The site on this Pseudomonas carboxymuconolactone decarboxylase family protein poses a problem of mixed chemistry. Its largely helical surface sets leucine, methionine, alanine and aromatic side chains beside charged and polar groups. A binder has to cover the nonpolar area without stranding those groups away from water or a hydrogen-bonding partner.

The target sequence is: MRKQRTSQSRILNRHPVESLKHLIHLRASQINQCGFCVKMHTREAREANETNERLDRLIVWRHVSDFTSAERAALAWTDQLLSAFHRAITSGSTTTLTVMLAQEISTALKG

The starting binder, a 112-residue nanobody (VHH), is: EVQLVESGGGLVQAGGSLRLSCVASGITLSNRPMAWYRQPPGNERDWVATILRYTSDAADSVKGRFTVSRDNAKNTLYLQMNSLEPEDTATYYCWDLLNEIWGQGTLVTVSS

Folding the sequences together gives this model.
């Protein structure tokens, strides 16, 4: 195992739960097509040491190898829940559902 | 066959309370993503509240007044509605998010 990978993880200093929360918020913003939300959550993810490569490729997460199995599971769940929500003819209150999804995933990681 | 049956609707005075029930068959509600929607007369369906495994929340227009919950032993989803207002008048539906199945609805009429 090359030291590069260990050093990169330490240099990035990325907290797994916080990183996943930011990915979920950003992915939800993409699905909800909220430009302001995408800008805000991208900035927050960068402030939490997320890499530009992963942020740039999140929109095609299914087709790239940048995301762990746990991250891919959370992203798949986000896609499923929000797509179903949009098909259900909503009043457009997507911010609440996004926050609820992030809390749900955070709670599942603690339990 | 999955079926969702809402009940508990009716006529209520403004300021009053109702508890709606949604009994499920063909699925188990425990830990399952479920939601309540409402359709005011002549309008589109609006989201009311969602319950997930660990969290629940409601639309801003009803937050603090409506609470979603479930009784796993009775395989029943509930919507507790307090401080009802005339604009809450609607047909209320429970919804199985994973199968995207709707119940038949229960009418709530709030008079002023």
């Amino acid at each position: 195992m090359r030291k590069q990978r260990t050093s990169q993880s330490r240099i990035l200093n990325r907290h797994p739960v916080e990183s996943l929360k930011h990915l979920i918020h950003l992915r939800a913003s993409q699905i909800n097509q909220c430009g302001f939300c995408v800008k805000m959550h991208t900035r927050e993810a960068r402030e939490a040491n997320e890499t530009n490569e992963r942020l740039d490729r999140l929109i095609v997460w299914r087709h790239v190898s940048d995301f762990t199995s746990a991250e891919r599971a959370a992203l798949a769940w986000t896609d499923q829940l929000l797509s179903a929500f949009h098909r259900a003819i909503t009043s457009g209150s997507t911010t609440t559902l996004t926050v609820m999804l992030a809390q749900e995933i955070s709670t599942a990681l603690k339990g | 066959e999955v079926q969702l049956v809402e009940s508990g609707g009716g006529l209520v005075q403004a300021g009053g309370s109702l508890r709606l029930s949604c009994v499920a068959s063909g699925i188990t509600l425990s830990n399952r993503p479920m939601a309540w929607y409402r359709q005011p007369p002549g309008n589109e369906r609006d989201w009311v509240a969602t319950i997930l495994r660990y969290t629940s929340d409601a639309a801003d227009s009803v937050k603090g007044r409506f609470t979603v919950s479930r009784d796993n032993a009775k395989n029943t989803l509930y919507l507790q509605m307090n401080s009802l207002e005339p604009e809450d008048t609607a047909t209320y539906y429970c919804w199985d998010l994973l199968n995207e199945i709707w119940g038949q609805g229960t009418l709530v009429t709030v008079s002023s």

All structures and effects described here are computed, and none comes from a binding measurement. Numbering is sequential along each chain and follows no antibody scheme. Each design makes one substitution in the incumbent, the best binder so far, and is compared with it.

## Design 1: L52M

Binder L52, in CDR2, lies against target M100 and E104. Replacing it with methionine is predicted to stabilize the complex, and L52M is carried forward. M52 keeps the contact with E104 and, in this model, trades target M100 for L81 and F85, while binder T50 and W95 also reach F85. An unbranched, flexible side chain probably follows this nonpolar surface more easily than leucine does.

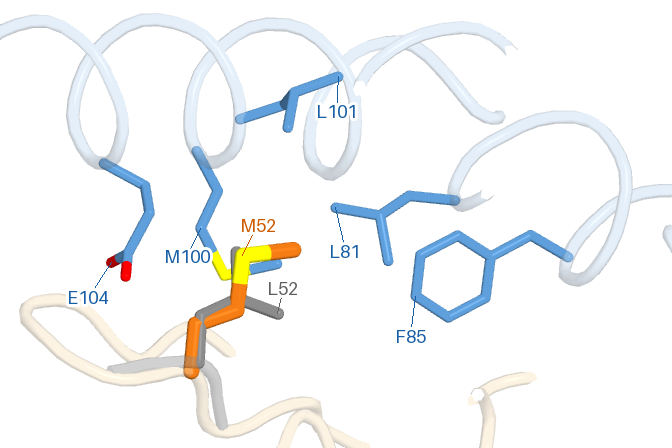
L52M is shown with target L81, F85, M100, L101 and E104 in blue, the old side chain in gray and the new one in orange. The close-ups each come from a single predicted structure, whose polar contacts are dashed; the text follows the consensus of the predictions, so the two can differ.

## Design 2: D57A

D57A removes a carboxylate from CDR2 that rests on target T96 and M100. The predicted result is a more stable complex, so the incumbent becomes L52M/D57A. Alanine touches only M100. Aspartate had no salt bridge to offset the cost of shedding water there, which may be why a methyl group does better with less contact.

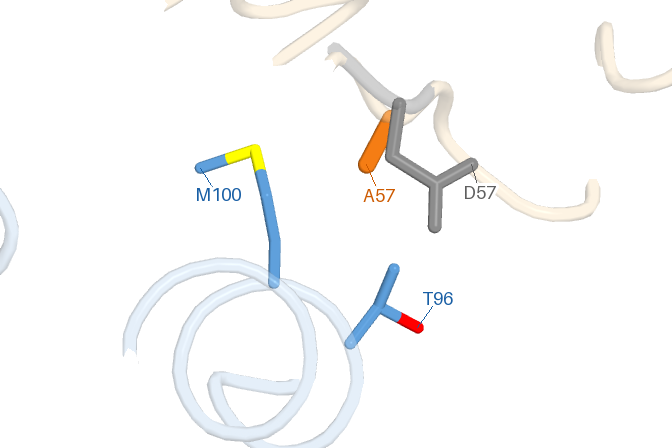
D57A is shown beside target T96 and M100.

## Design 3: R53Y

Binder R53 in CDR2, here changed to tyrosine, meets the target through a backbone hydrogen bond to E104. The substitution is predicted to destabilize the complex. The bond persists and binder M52 adds a contact with target L101, so the contacts do not explain the loss. Removing a positive charge near E104 may contribute.

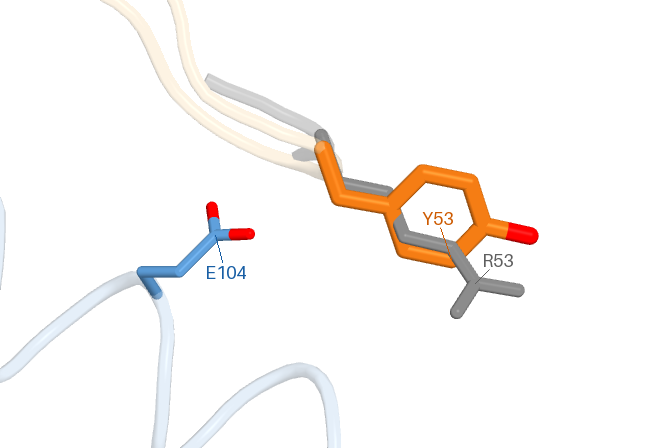
R53Y is shown with target E104.

## Design 4: E100M

In CDR3, binder E100 touches target A84 and forms a salt bridge with R87. Methionine in its place is predicted to destabilize the complex greatly. It touches both residues but cannot pair with the arginine's charge. Binder W95 also loses target A84 and F85, and binder L97 loses F85, although W47 and L98 pick up contacts. The salt bridge likely both attracts the target and helps seat CDR3.

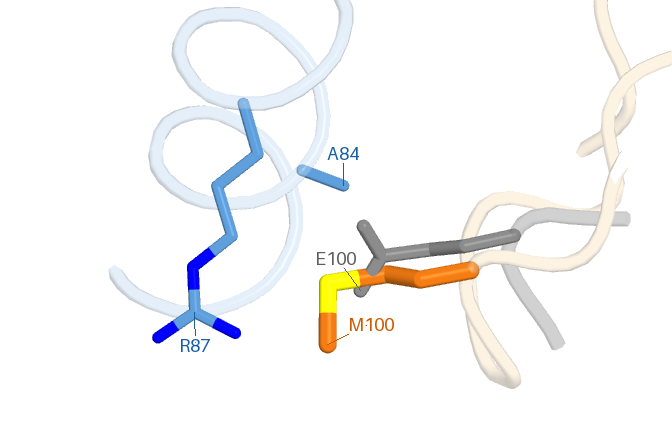
E100M is shown with target A84 and R87.

## Design 5: Y54N

Y54N shrinks a CDR2 residue that lies across target E104, T107 and A108 and makes a backbone hydrogen bond to E104. Destabilization is the predicted outcome. Asparagine retains the bond but otherwise touches only T107. The broad tyrosine ring appears to cover this stretch of helix in a way that a small amide cannot.

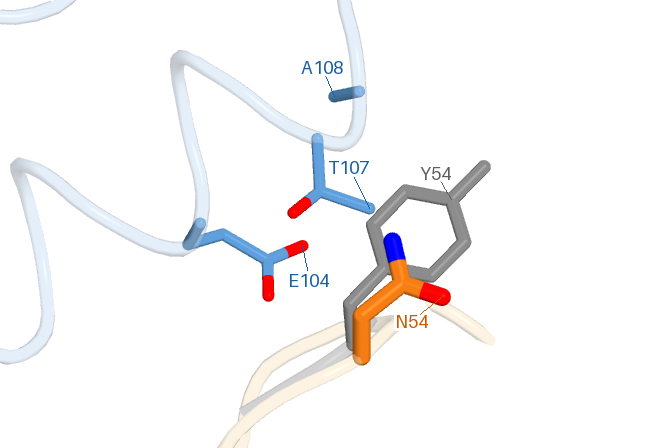
Y54N is shown against target E104, T107 and A108.

## Design 6: M52F

In the incumbent, binder M52 now contacts target L81, M100 and E104. With phenylalanine here, the complex is predicted to be less stable. The ring keeps those partners and adds target L101, but binder L97 loses target A84. A rigid, bulky group may fit less well and disturb the neighboring CDR3, despite its wider reach.

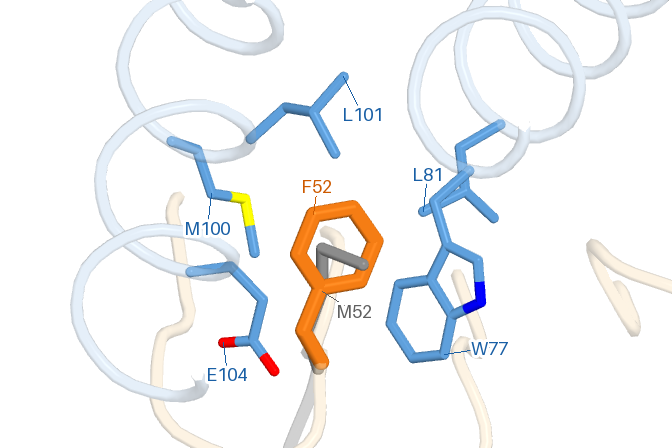
M52F is shown among target W77, L81, M100, L101 and E104.

## Design 7: M52T

M52T puts a short, β-branched, polar residue where the binder's methionine meets target L81, M100 and E104. It is predicted to destabilize the complex severely. No reliable binding arrangement emerges, so new contacts cannot be assigned. Taken with leucine and phenylalanine, the result suggests that the position needs nonpolar length as well as flexibility.

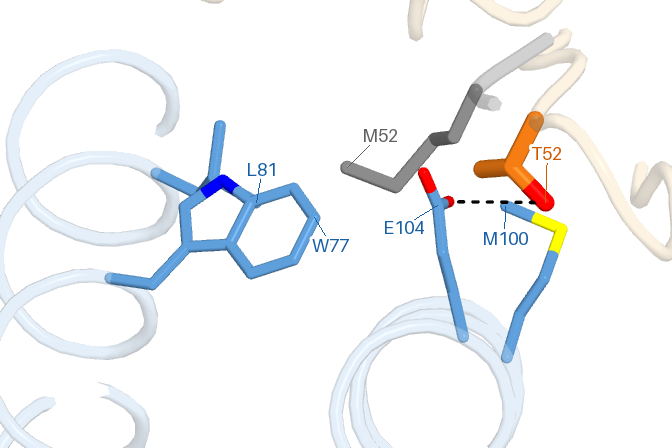
M52T is shown with target W77, L81, M100 and E104.

## Design 8: Y54L

Leucine next replaces binder Y54, the ring spanning target E104, T107 and A108. A large destabilization is predicted. L54 touches the same residues and keeps the backbone bond to E104, so the contacts explain neither the loss nor why it exceeds that of asparagine. Tyrosine's combination of a flat ring and a polar tip may suit this partly polar patch, and leucine offers neither.

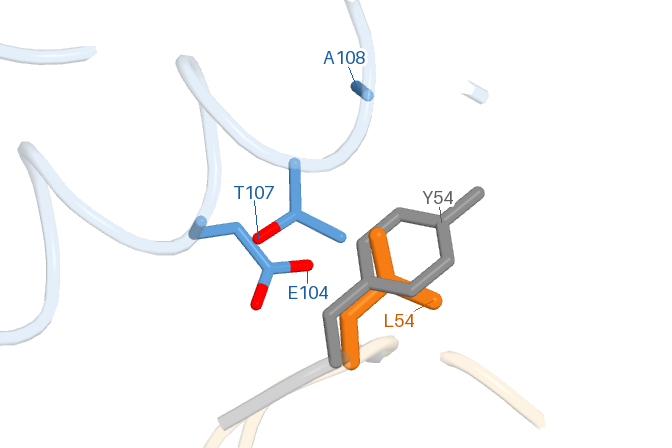
Y54L is shown against target E104, T107 and A108.

## Design 9: R53K

R53K exchanges one basic residue for another at the binder position whose backbone bonds to target E104. The predicted stability is essentially unchanged, and the incumbent keeps arginine. Lysine preserves the bond. Set beside tyrosine, this suggests that a long, positive side chain matters more than the guanidinium group itself.

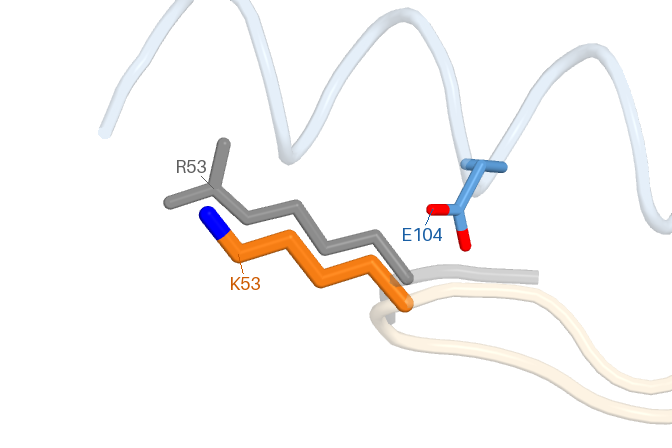
R53K is shown with target E104.

## Design 10: T50W

Binder T50, a small CDR2 residue touching target M100, becomes tryptophan. The larger residue is predicted to destabilize the complex. W50 reaches target F85, L97 and M100, and binder W47 and T55 gain contacts, but binder W95 and L97 both lose F85. The indole seems to take that phenylalanine at the expense of CDR3.

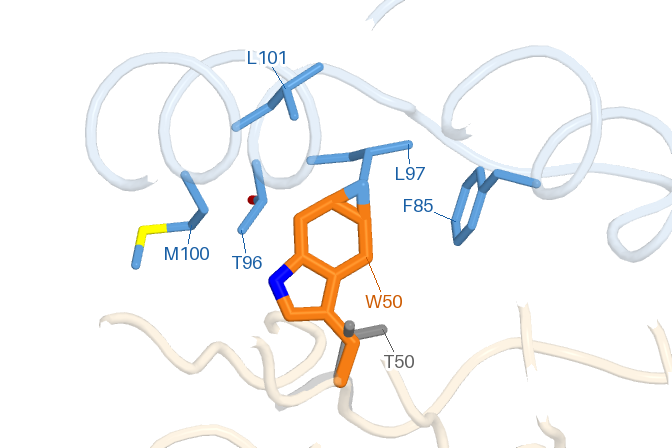
T50W is shown among target F85, T96, L97, M100 and L101.

## Design 11: L97R

Binder L97, in CDR3, sits on target L81, A84 and F85. Arginine at this position is predicted to destabilize the complex sharply. The modelling finds no dependable placement for the binder. A likely cause is that these nonpolar partners offer nothing to compensate a buried charge.

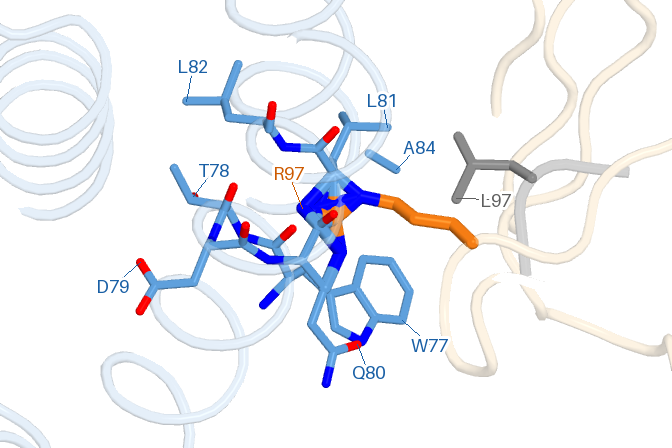
L97R is shown with target W77, T78, D79, Q80, L81, L82 and A84.

## Design 12: L97G

L97G removes the binder side chain that covers target L81, A84 and F85. The prediction is a far less stable complex, again without a trustworthy docked structure. Glycine probably leaves the nonpolar patch unfilled and loosens the loop, so avoiding a charge here is not sufficient.

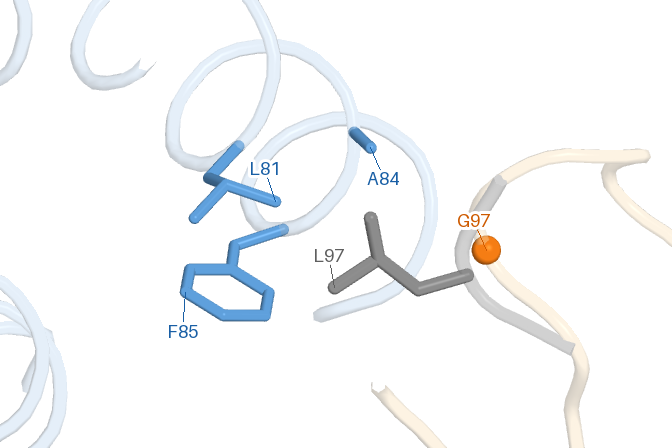
The L97G variant is laid onto the earlier design's pose, with target L81, A84 and F85.

## Design 13: A57P

Proline is substituted for binder A57, whose only partner is target M100. This is predicted to destabilize the complex markedly, and the binder's position becomes uncertain. Proline restricts the backbone and lacks an amide hydrogen, so it may distort the end of CDR2 in a way that aspartate and alanine do not.

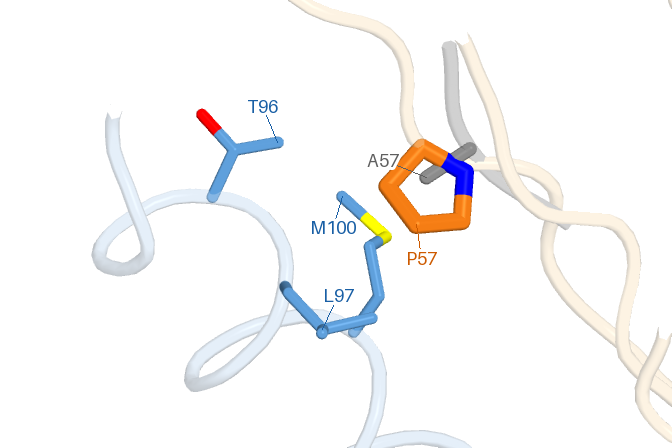
A57P is shown with target T96, L97 and M100.

## Design 14: L97I

L97I moves the branch point of the binder side chain that contacts target L81, A84 and F85. The isomer is predicted to stabilize the complex, and the incumbent becomes L52M/D57A/L97I. I97 touches only F85, while framework W47 gains target S93. The contacts alone do not account for the gain. Isoleucine retains the nonpolar bulk that arginine and glycine give up, and its β-branch may steady the loop.

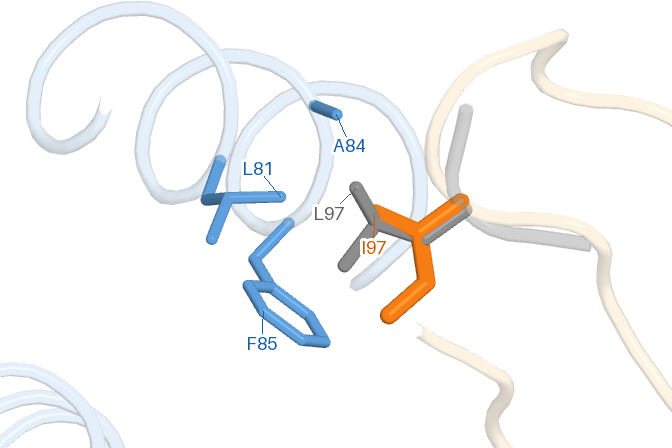
L97I is shown with target L81, A84 and F85.

## Design 15: T55D

Binder T55, in CDR2, touches target Q103 and E104 and hydrogen-bonds to E104 through both backbone and side chain. For aspartate here, the prediction is destabilization. D55 keeps both neighbors and still hydrogen-bonds to E104, but brings its negative charge close to that glutamate. Framework R45 also loses its backbone bond to target T90. Repulsion between the carboxylates is the most plausible cause.

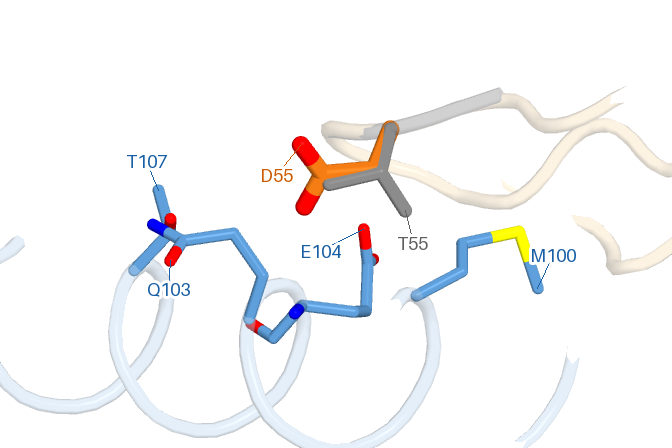
T55D is shown with target M100, Q103, E104 and T107.

## Design 16: R53G

R53G strips the side chain from binder R53, which engages target E104 through its backbone. The complex is predicted to be greatly destabilized. The bond survives, while binder M52 exchanges target W77 for L101 and T55 gains target M100. Glycine loses the positive charge, as tyrosine does, and also frees the backbone, which may explain its heavier penalty.

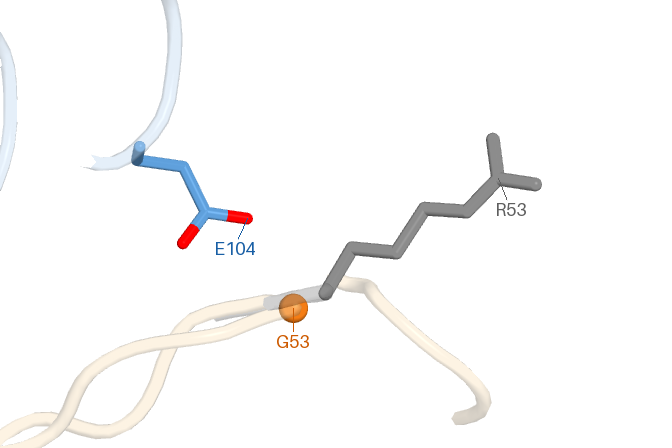
R53G is shown with target E104.

## The resulting binder

The best design is L52M/D57A/L97I. Its complex is predicted to be far more stable than the starting one, although the modelled interface carries only moderate confidence.

Its sequence is: EVQLVESGGGLVQAGGSLRLSCVASGITLSNRPMAWYRQPPGNERDWVATIMRYTSAAADSVKGRFTVSRDNAKNTLYLQMNSLEPEDTATYYCWDILNEIWGQGTLVTVSS

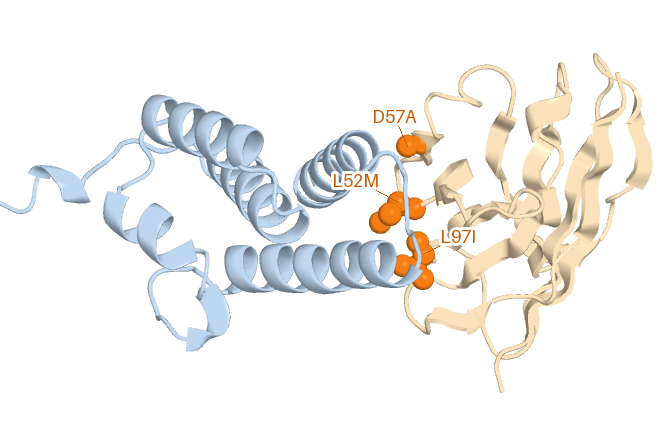
The whole final complex is shown with the target in pale blue, the binder in pale orange and the side chains that differ from the start as orange spheres.

## What the target asks of a binder

The predictions favor well-fitted nonpolar side chains over target W77, L81, F85 and M100: flexible methionine at binder position 52, isoleucine at 97, alanine at 57, and threonine rather than tryptophan at 50. Framework Y37, W47 and W102 and CDR3 W95 extend the modelled interface, and framework residues 44 to 46 hydrogen-bond to target T90 and S91, but none of these was varied.

Around the target's charges, the predictions favor glutamate at binder 100 to pair with R87, and a CDR2 backbone that bonds to E104, with arginine or lysine at 53, tyrosine at 54 and neutral threonine at 55. They disfavor a negative charge beside E104, charged residues against the nonpolar surface, a rigid ring or short polar residue at 52, glycine at 53 or 97, and proline at 57. Extra contacts alone are a poor guide, since shape and charge appear to matter more to predicted stability.